Side-chain substitutions in a minibinder against a Niabella MnmC-like methyltransferase domain

The target, an MnmC-like methyltransferase domain-containing protein from Niabella (possibly just one domain of it): MEKKNPVIITTADGSHSVSLGNTGITFHSVFGAYTESQHIFIEAGLRHYLANRPVKELSVFEMGFGTGLNAFLSAIQAGTLKIRIRYIALDLFPLEEAVFRELNYGRQLGAETLYRLLMQAAWGQPVAINDFFILEKQQADLLRWQSQASFDLCFFDAFAPEDQPELWTEQVFVQLKERLKKGGVLTTYCSKSVVRKALMQAGFKVEKLKGPPGKREILRATASP

The starting 63-residue binder: NAEEVMELLLEARKEAVEEGSEELLDKLLKRVMKEHGGDLSEEEIEANISIAKLGFEVQISAQ

In silico complex, binder last:
């Protein structure tokens, strides 16, 4: 989906989100962009995975780079935990600098240089952001994406199934499961029955977890050994 | 509003970072939320404090 007429909005925890003026679709929860990403991807995903499998190097795949918030929070975690993270993110329609330079995540967390480096990193190649975080942003369609890379975690942060139904299918989740390591974890904000069933049909063990403010449930899917 | 509260928390964090004191951070964050957080839900208050505390740890580590 092409990202037209982006407008920056302030969410309930003070962090910014982006609203698409032509559709009203938002990139993050109006109940708190930081709060949503921290809950779903950092706590339920990254920290959960590390608690069960401590490693010195962690590989993350993200569908839907968007504002870079999940990558930014992951980079902070890498530094805090002193682990190396390799992070690959896909987005077909990257935000323009005019938009992302105005987002307040860097200022909000006292890490403006880190956020700027992540967002300004060149697309299509791995970029060492610091000693703990390597980012590779790829402008690509997940449906045509061919990678031999293997991942510990998948952050599935595409727009909602009603907006991008082609991404929320058993077929896509089979492809993602094949790239996840044994015991690898996928997290997503969307807990709809059709999504949960597609994940189960792809062979994941699926848990419904308590969601952040404004959302009752989220999903965590584990790739069986 | 949420942005106004955020700005006050960032100022409080700056002071605590300069002192290198988590105890001062806790004190100042509670003061900001008591004086300016009256329109925020309990969840919103917790989120704002969480953000400020994470930023404190990030900034202390950079020193």
């Amino acid at each position: 989906m092409e990202k037209k007429n982006p407008v920056i909005i302030t969410t309930a925890d003070g962090s910014h989100s982006v609203s698409l003026g032509n559709t009203g679709i938002t990139f993050h929860s109006v109940f708190g962009a930081y709060t949503e990403s921290q809950h779903i991807f950092i706590e339920a995903g990254l920290r959960h995975y590390l608690a069960n499998r401590p490693v010195k190097e962690l590989s993350v795949f993200e569908m839907g780079f968007g504002t870079g918030l999940n990558a930014f929070l992951s980079a902070i975690q890498a530094g805090t935990l002193k682990i190396r993270i390799r992070y690959i993110a896909l987005d077909l329609f990257p935000l323009e600098e005019a938009v992302f330079r105005e987002l307040n995540y860097g200022r909000q967390l006292g890490a403006e240089t880190l956020y700027r480096l992540l967002m300004q990193a060149a697309w299509g190649q791995p970029v060492a952001i610091n000693d703990f975080f390597i980012l590779e942003k790829q402008q690509a369609d997940l449906l045509r994406w061919q990678s031999q890379a293997s991942f510990d975690l998948c952050f599935f942060d595409a727009f909602a199934p009603e907006d991008q139904p082609e991404l929320w299918t058993e077929q896509v989740f089979v492809q993602l499961k094949e790239r996840l390591k044994k015991g690898g974890v996928l997290t997503t904000y969307c807990s709809k029955s059709v999504v949960r069933k597609a994940l189960m049909q792809a062979g994941f063990k699926v848990e419904k977890l308590k969601g952040p403010p404004g959302k009752r449930e989220i999903l965590r899917a584990t790739a069986s050994p | 509003n949420a942005e106004e509260v955020m700005e006050l928390l960032l100022e409080a964090r700056k002071e605590a970072v300069e002192e290198g004191s988590e105890e001062l951070l806790d004190k100042l964050l509670k003061r900001v939320m008591k004086e300016h957080g009256g329109d925020l839900s309990e969840e919103e208050i917790e989120a704002n404090i969480s953000i400020a505390k994470l930023g404190f740890e990030v900034q202390i580590s950079a020193q």

The site comprised two main patches on the target. One ran from Thr11 to Gly14 through a loop, and the other from helical Asn104, Arg107, Gln108 and Leu109 into loop residues Gly110 and Ala111. Tyr34, Thr35, Ile76 and Pro213 completed it, and the binder approached with its first and third helices. Structures and effects all came from comparing computed models, and nothing was measured. Each variant was built on the best design so far, called the template.

1. The pair E7D and V58P was predicted to underperform the template badly. Binder Glu7 had formed a salt bridge with target Arg107, while Val58 only grazed target Ile76 and Leu109 through Ala111. The variant had no reliable placement. Aspartate keeps the charge, so a proline disrupting the third helix was the likelier cause, though this pair could not establish that.

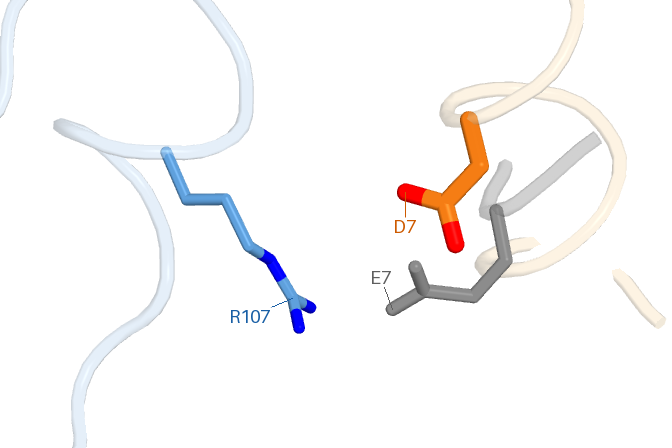
E7D beside target Arg107, with the old side chain in gray, the new one in orange and target residues in blue. Each close-up shows one of several predicted models, with close polar atoms joined by dashes; only those that persist from model to model count as bonds in the text.

2. When M6F was modeled, the stability of the complex was essentially unaffected. Binder Met6 had rested against target Gly14 and Gln108. The aromatic ring kept both and reached Asn104 and Arg107, but binder Leu10 lost touch with Gln108, perhaps offsetting any benefit.

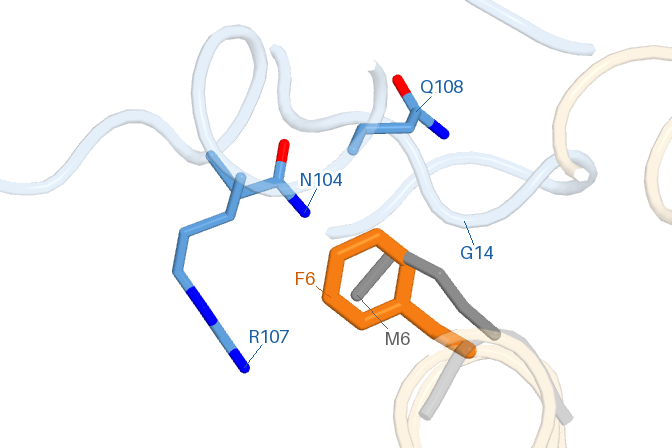
M6F with target Gly14, Asn104, Arg107 and Gln108.

3. For E3R with E7K, the prediction was a large loss of affinity. Binder Glu3 had hydrogen-bonded to target Thr10, and Glu7 had paired with Arg107. After both charges were reversed, no dependable complex emerged. Lysine facing arginine was plausibly repulsive, but the two effects could not be separated.

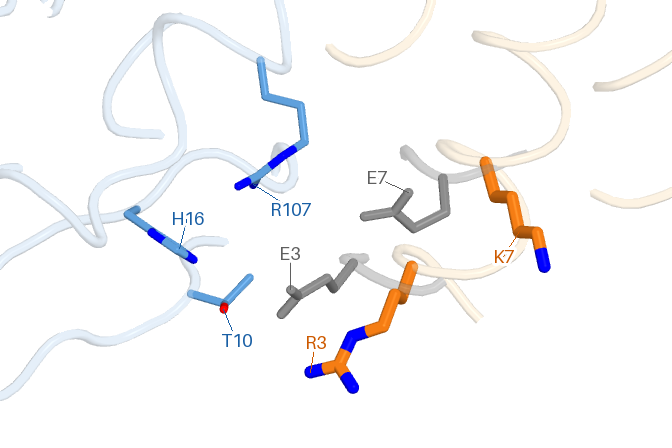
E3R and E7K with target Thr10, His16 and Arg107.

4. The binder bearing L10I was predicted to form a tighter complex, and it became the template. Leucine had contacted target Arg107 and Gln108, whereas isoleucine contacted only Arg107. Its different branching may have fitted the arginine's aliphatic stem better, but the contacts alone did not explain the gain.

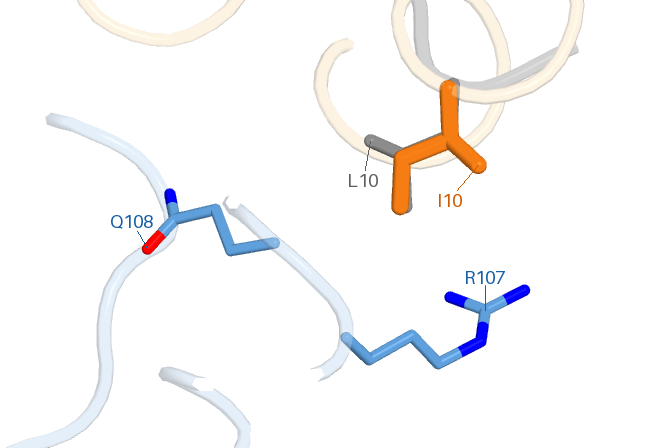
L10I with target Arg107 and Gln108.

5. A2L was predicted to roughly match the template. Binder Ala2 had touched target Ala12, and leucine extended over Asp13 and Gly14 too. This short loop apparently offered little for a larger hydrophobic group to bury itself against.

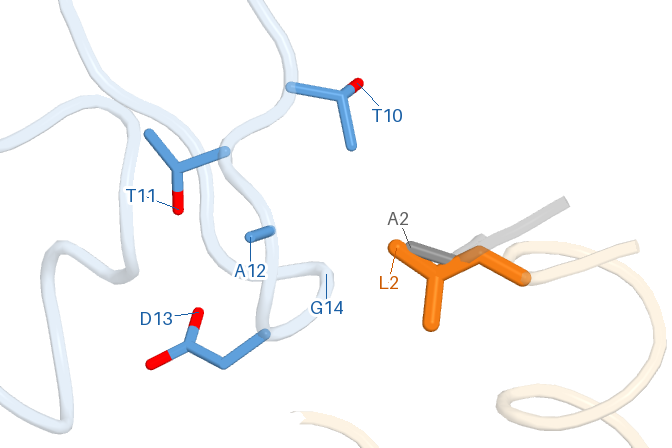
A2L beside target residues Thr10 through Gly14.

6. Modeling E43V left the complex severely destabilized. Binder Glu43 had lain against target Pro213, and the valine variant could not be positioned with any certainty. Losing a polar group here may have mattered, although that modest contact hardly accounted for so large an effect.

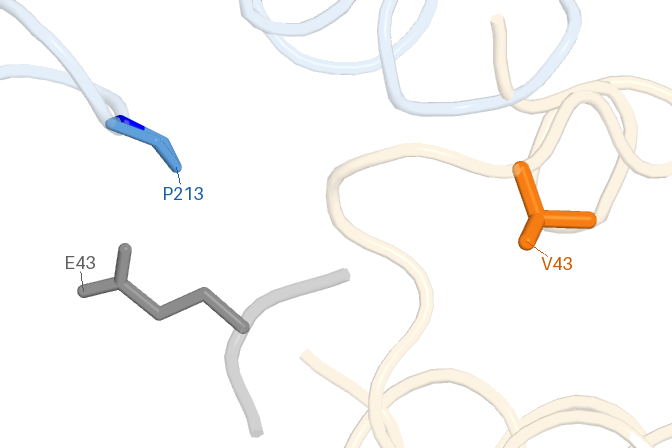
E43V near target Pro213, with the variant laid onto the template's pose.

7. For E43T, the predicted outcome was no real change in affinity. Threonine only brushed target Pro213, so neither close packing there nor glutamate's charge seemed essential. Because threonine is shaped much like valine, its hydroxyl was a possible reason it fared so differently.

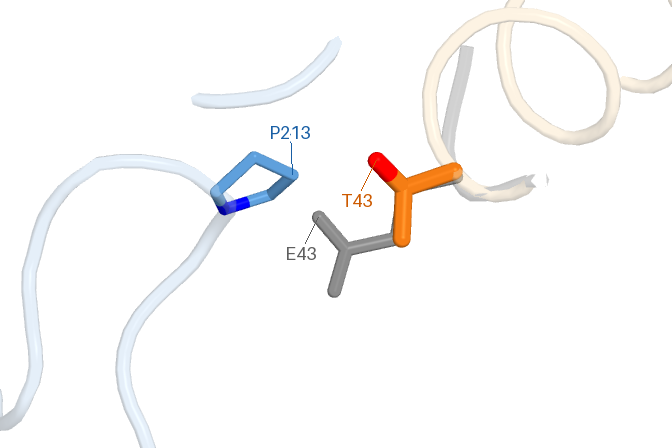
E43T near target Pro213.

8. The complex carrying R13Y was expected to be far looser than the template's. Binder Arg13 had hydrogen-bonded to the backbone of target Arg107 and Gln108 and leaned on Leu109. The tyrosine variant found no credible binding position. Arginine can donate to several carbonyls where a helix ends, which a rigid ring with one hydroxyl probably could not reproduce.

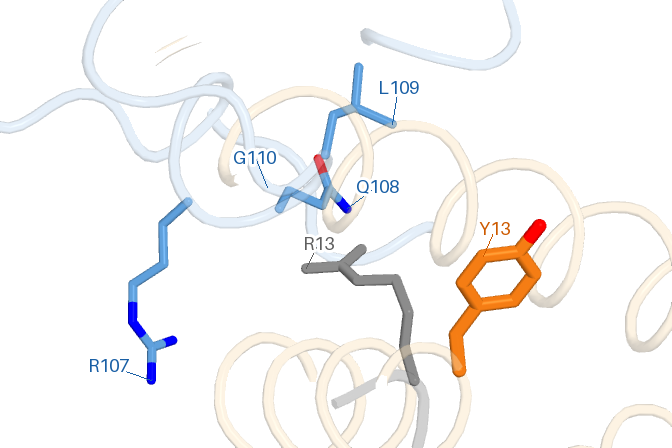
R13Y with target Arg107 through Gly110, with the variant laid onto the template's pose.

9. Together, I10D and A47R fell far below the template in predicted binding. Binder Ile10 had packed against target Arg107, and Ala47 had sat at the fringe of target Asp13 and Thr35. No trustworthy arrangement resulted. Stripping out a hydrophobic contact or crowding a large arginine into alanine's space could each have been responsible.

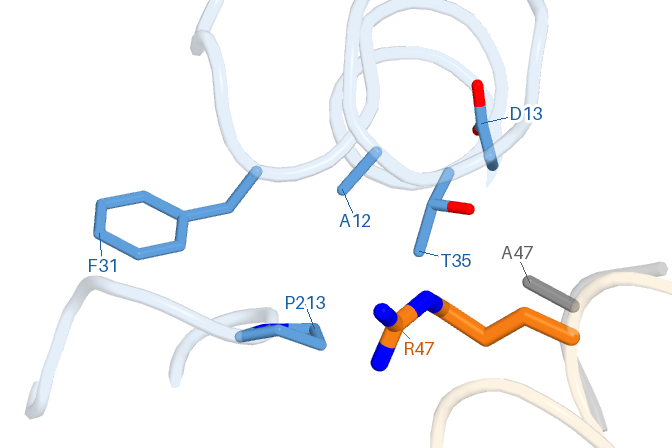
A47R with target Ala12, Asp13, Phe31, Thr35 and Pro213.

10. When E7D was modeled alone, the complex was about as stable as before. The shorter aspartate still made the salt bridge to target Arg107, suggesting that charge mattered more than reach. This also pointed to V58P as the problem in variant 1, although the template had since changed.

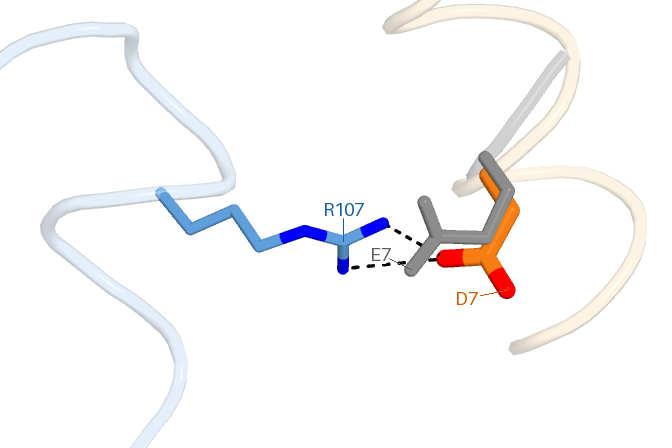
E7D beside target Arg107.

11. The prediction for S50E was little change in affinity. Binder Ser50 had hydrogen-bonded to target Tyr34, and glutamate preserved that bond while adding some packing against the same residue. The cost of restraining a longer, charged side chain may have cancelled the extra contact.

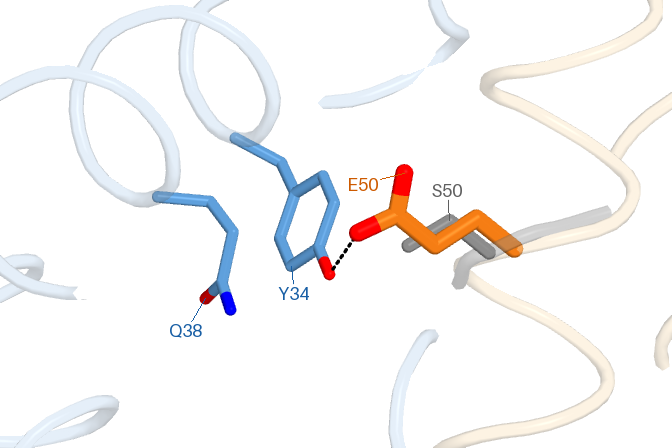
S50E with target Tyr34 and Gln38.

12. With I51T, the modeled complex was looser. Binder Ile51 had nestled among target Asp13, Tyr34 and Gln108. Threonine kept the latter two and touched Leu109, but lost Asp13. A smaller, polar side chain presumably filled this central space less well.

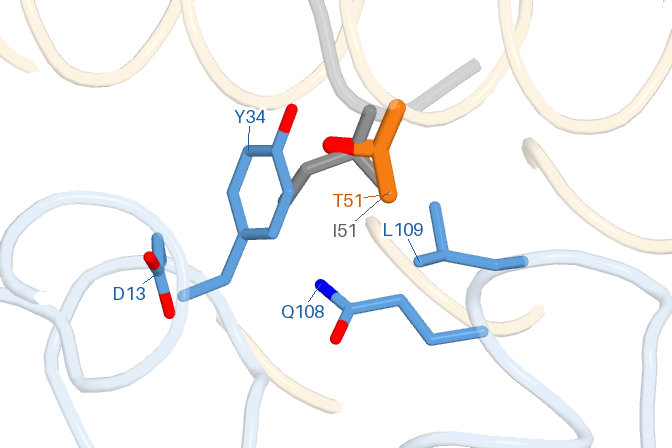
I51T with target Asp13, Tyr34, Gln108 and Leu109.

13. The combination of E43K and I51P was predicted to trail the template by a wide margin. It replaced the binder residues facing target Pro213 and the Asp13, Tyr34 and Gln108 cluster, and left no convincing docked structure. Proline in the middle of a contact helix was the obvious suspect, but position 43 had also proved sensitive.

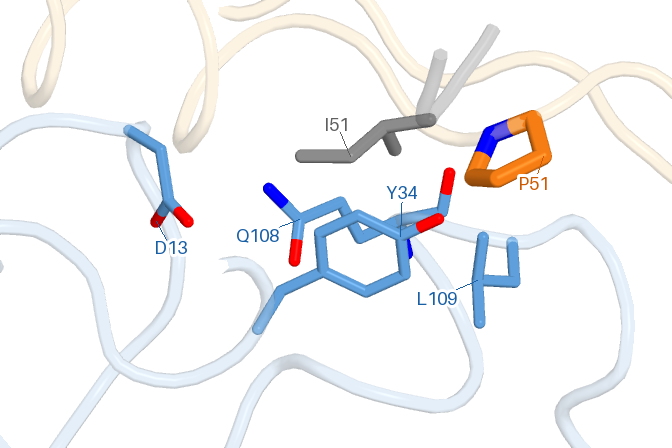
I51P with target Asp13, Tyr34, Gln108 and Leu109, with the variant laid onto the template's pose.

14. Introducing Q59L left the modeled complex's stability about the same. Both glutamine and leucine, near the end of the binder's third helix, lay against target Gly110. With no side chain on the glycine to engage, polarity seemed to matter little.

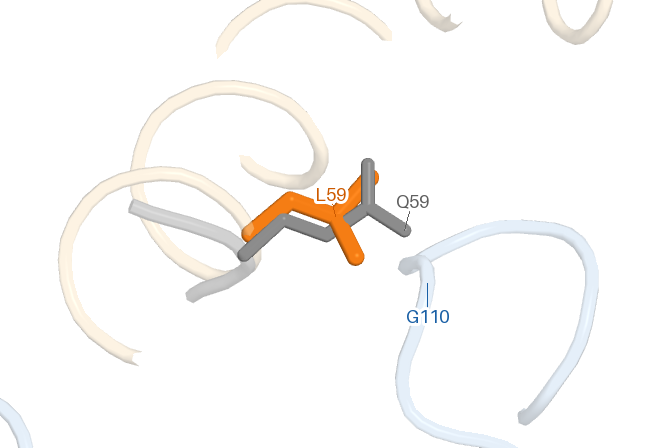
Q59L beside target Gly110.

15. For K27Q, the predicted outcome was a gain of affinity, and this variant became the template. Neither lysine nor glutamine, on the binder's second helix, made lasting contact with the target. Elsewhere, binder Glu3 gained a hydrogen bond to target His16. Any benefit was presumably indirect, through overall charge or helix positioning.

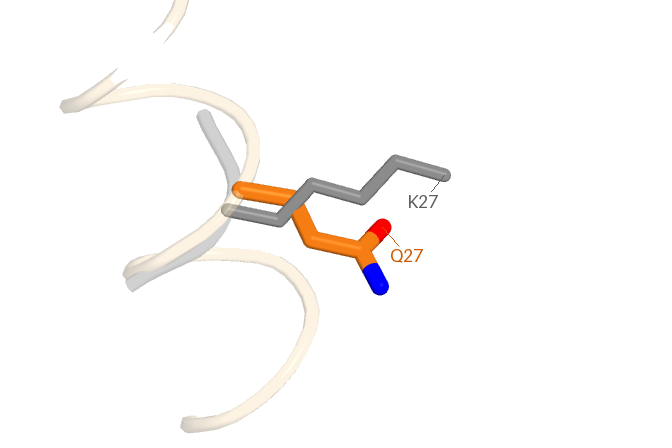
K27Q, with no target residue close enough to be drawn.

16. The binder bearing E57H was expected to bind more loosely. Its Glu57 had only skimmed target Thr80, and histidine made no persistent contact. The bond from binder Glu3 to target His16 also disappeared. Such marginal local changes left the cause unclear.

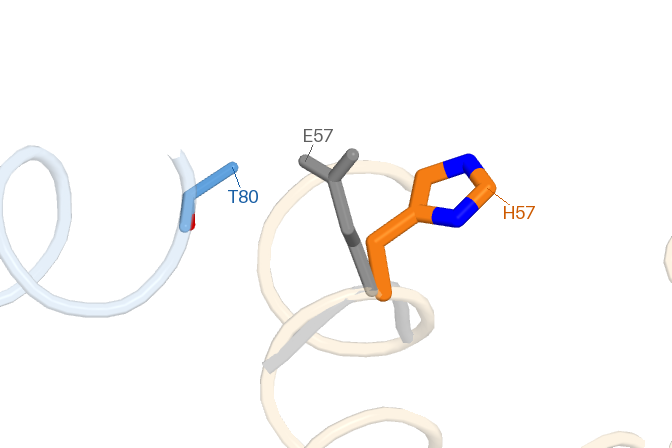
E57H near target Thr80.

17. E7R underperformed the template in the prediction. The salt bridge to target Arg107 vanished, and the new arginine found no lasting partner. Alongside the tolerated aspartate and the poor lysine-containing variant, this argued for an acid at binder position 7.

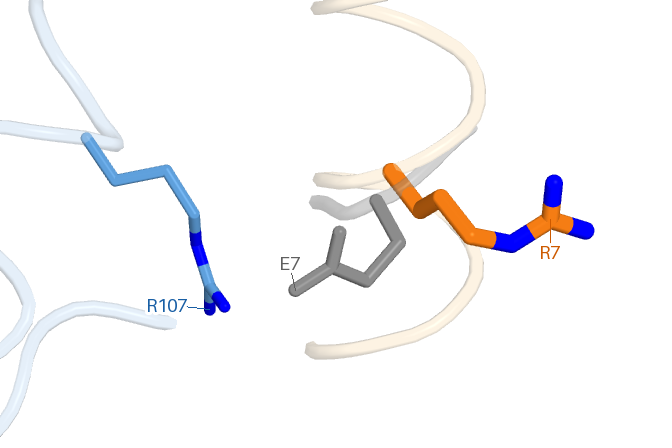
E7R beside target Arg107.

18. When M6F and N48R were modeled together, the complex was stabilized, and both were kept. In this template, binder Met6 had contacted target Asn104 and Gln108, and phenylalanine added Gly14. Binder Asn48 had scarcely reached target Asp13, whereas arginine packed against it and hydrogen-bonded to the Ala12 backbone. The gain came despite lost hydrogen bonds from binder Glu3 to target Thr10 and His16, and from binder Ser50 to target Tyr34. M6F had been neutral earlier, which hinted that an arginine beside the acidic loop contributed, but N48R was never tested alone.

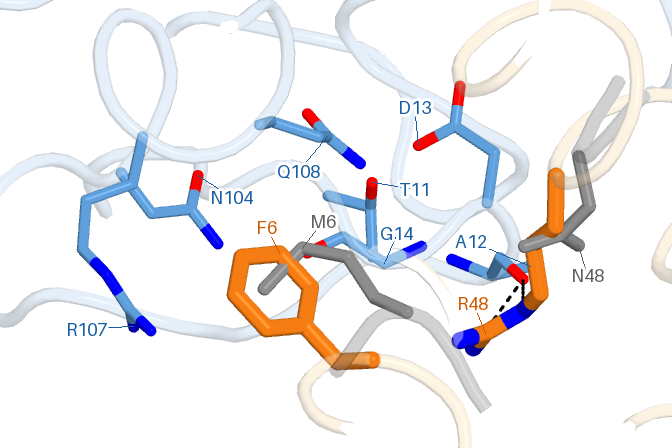
M6F and N48R with target Thr11 through Gly14, Asn104, Arg107 and Gln108.

The best design overall carried M6F, L10I, K27Q and N48R, and had a confidently modeled interface and far better predicted binding than the start: NAEEVFELLIEARKEAVEEGSEELLDQLLKRVMKEHGGDLSEEEIEARISIAKLGFEVQISAQ

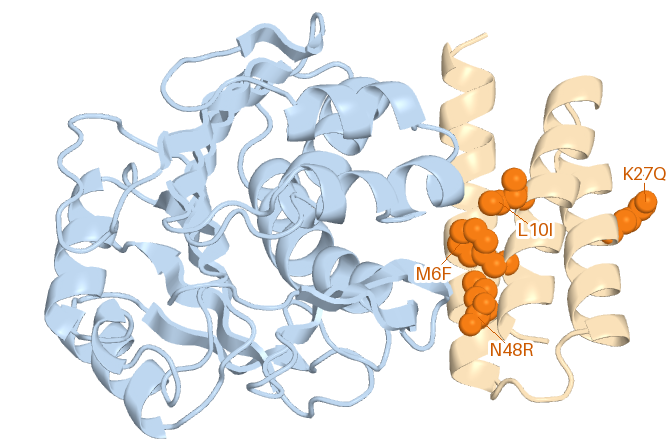
The final complex, with the target in pale blue, the binder in pale orange and the side chains that differ from the start as orange spheres.

The predictions favored a first helix organized around target Arg107 and Gln108: an acid at binder position 7 for the salt bridge, isoleucine at 10 for packing, and arginine at 13 for the backbone bonds. Methionine or phenylalanine suited position 6. On the third helix, they favored hydrophobic Ile51 against target Tyr34 and Gln108 and, at least alongside Phe6, Arg48 at the target's Ala12 and Asp13. Binder Leu54 on target Tyr34 and Leu109, and binder Glu44 on target Ala12, also contributed contacts but were never varied. Away from the interface, glutamine was preferred over lysine at 27.

Extra contact at positions 2 and 50, or a hydrophobic residue at 59, brought no predicted benefit. The models argued against positive charge at 7, tyrosine at 13, valine at 43, threonine at 51, histidine at 57 and, on evidence from paired substitutions only, proline in the third helix.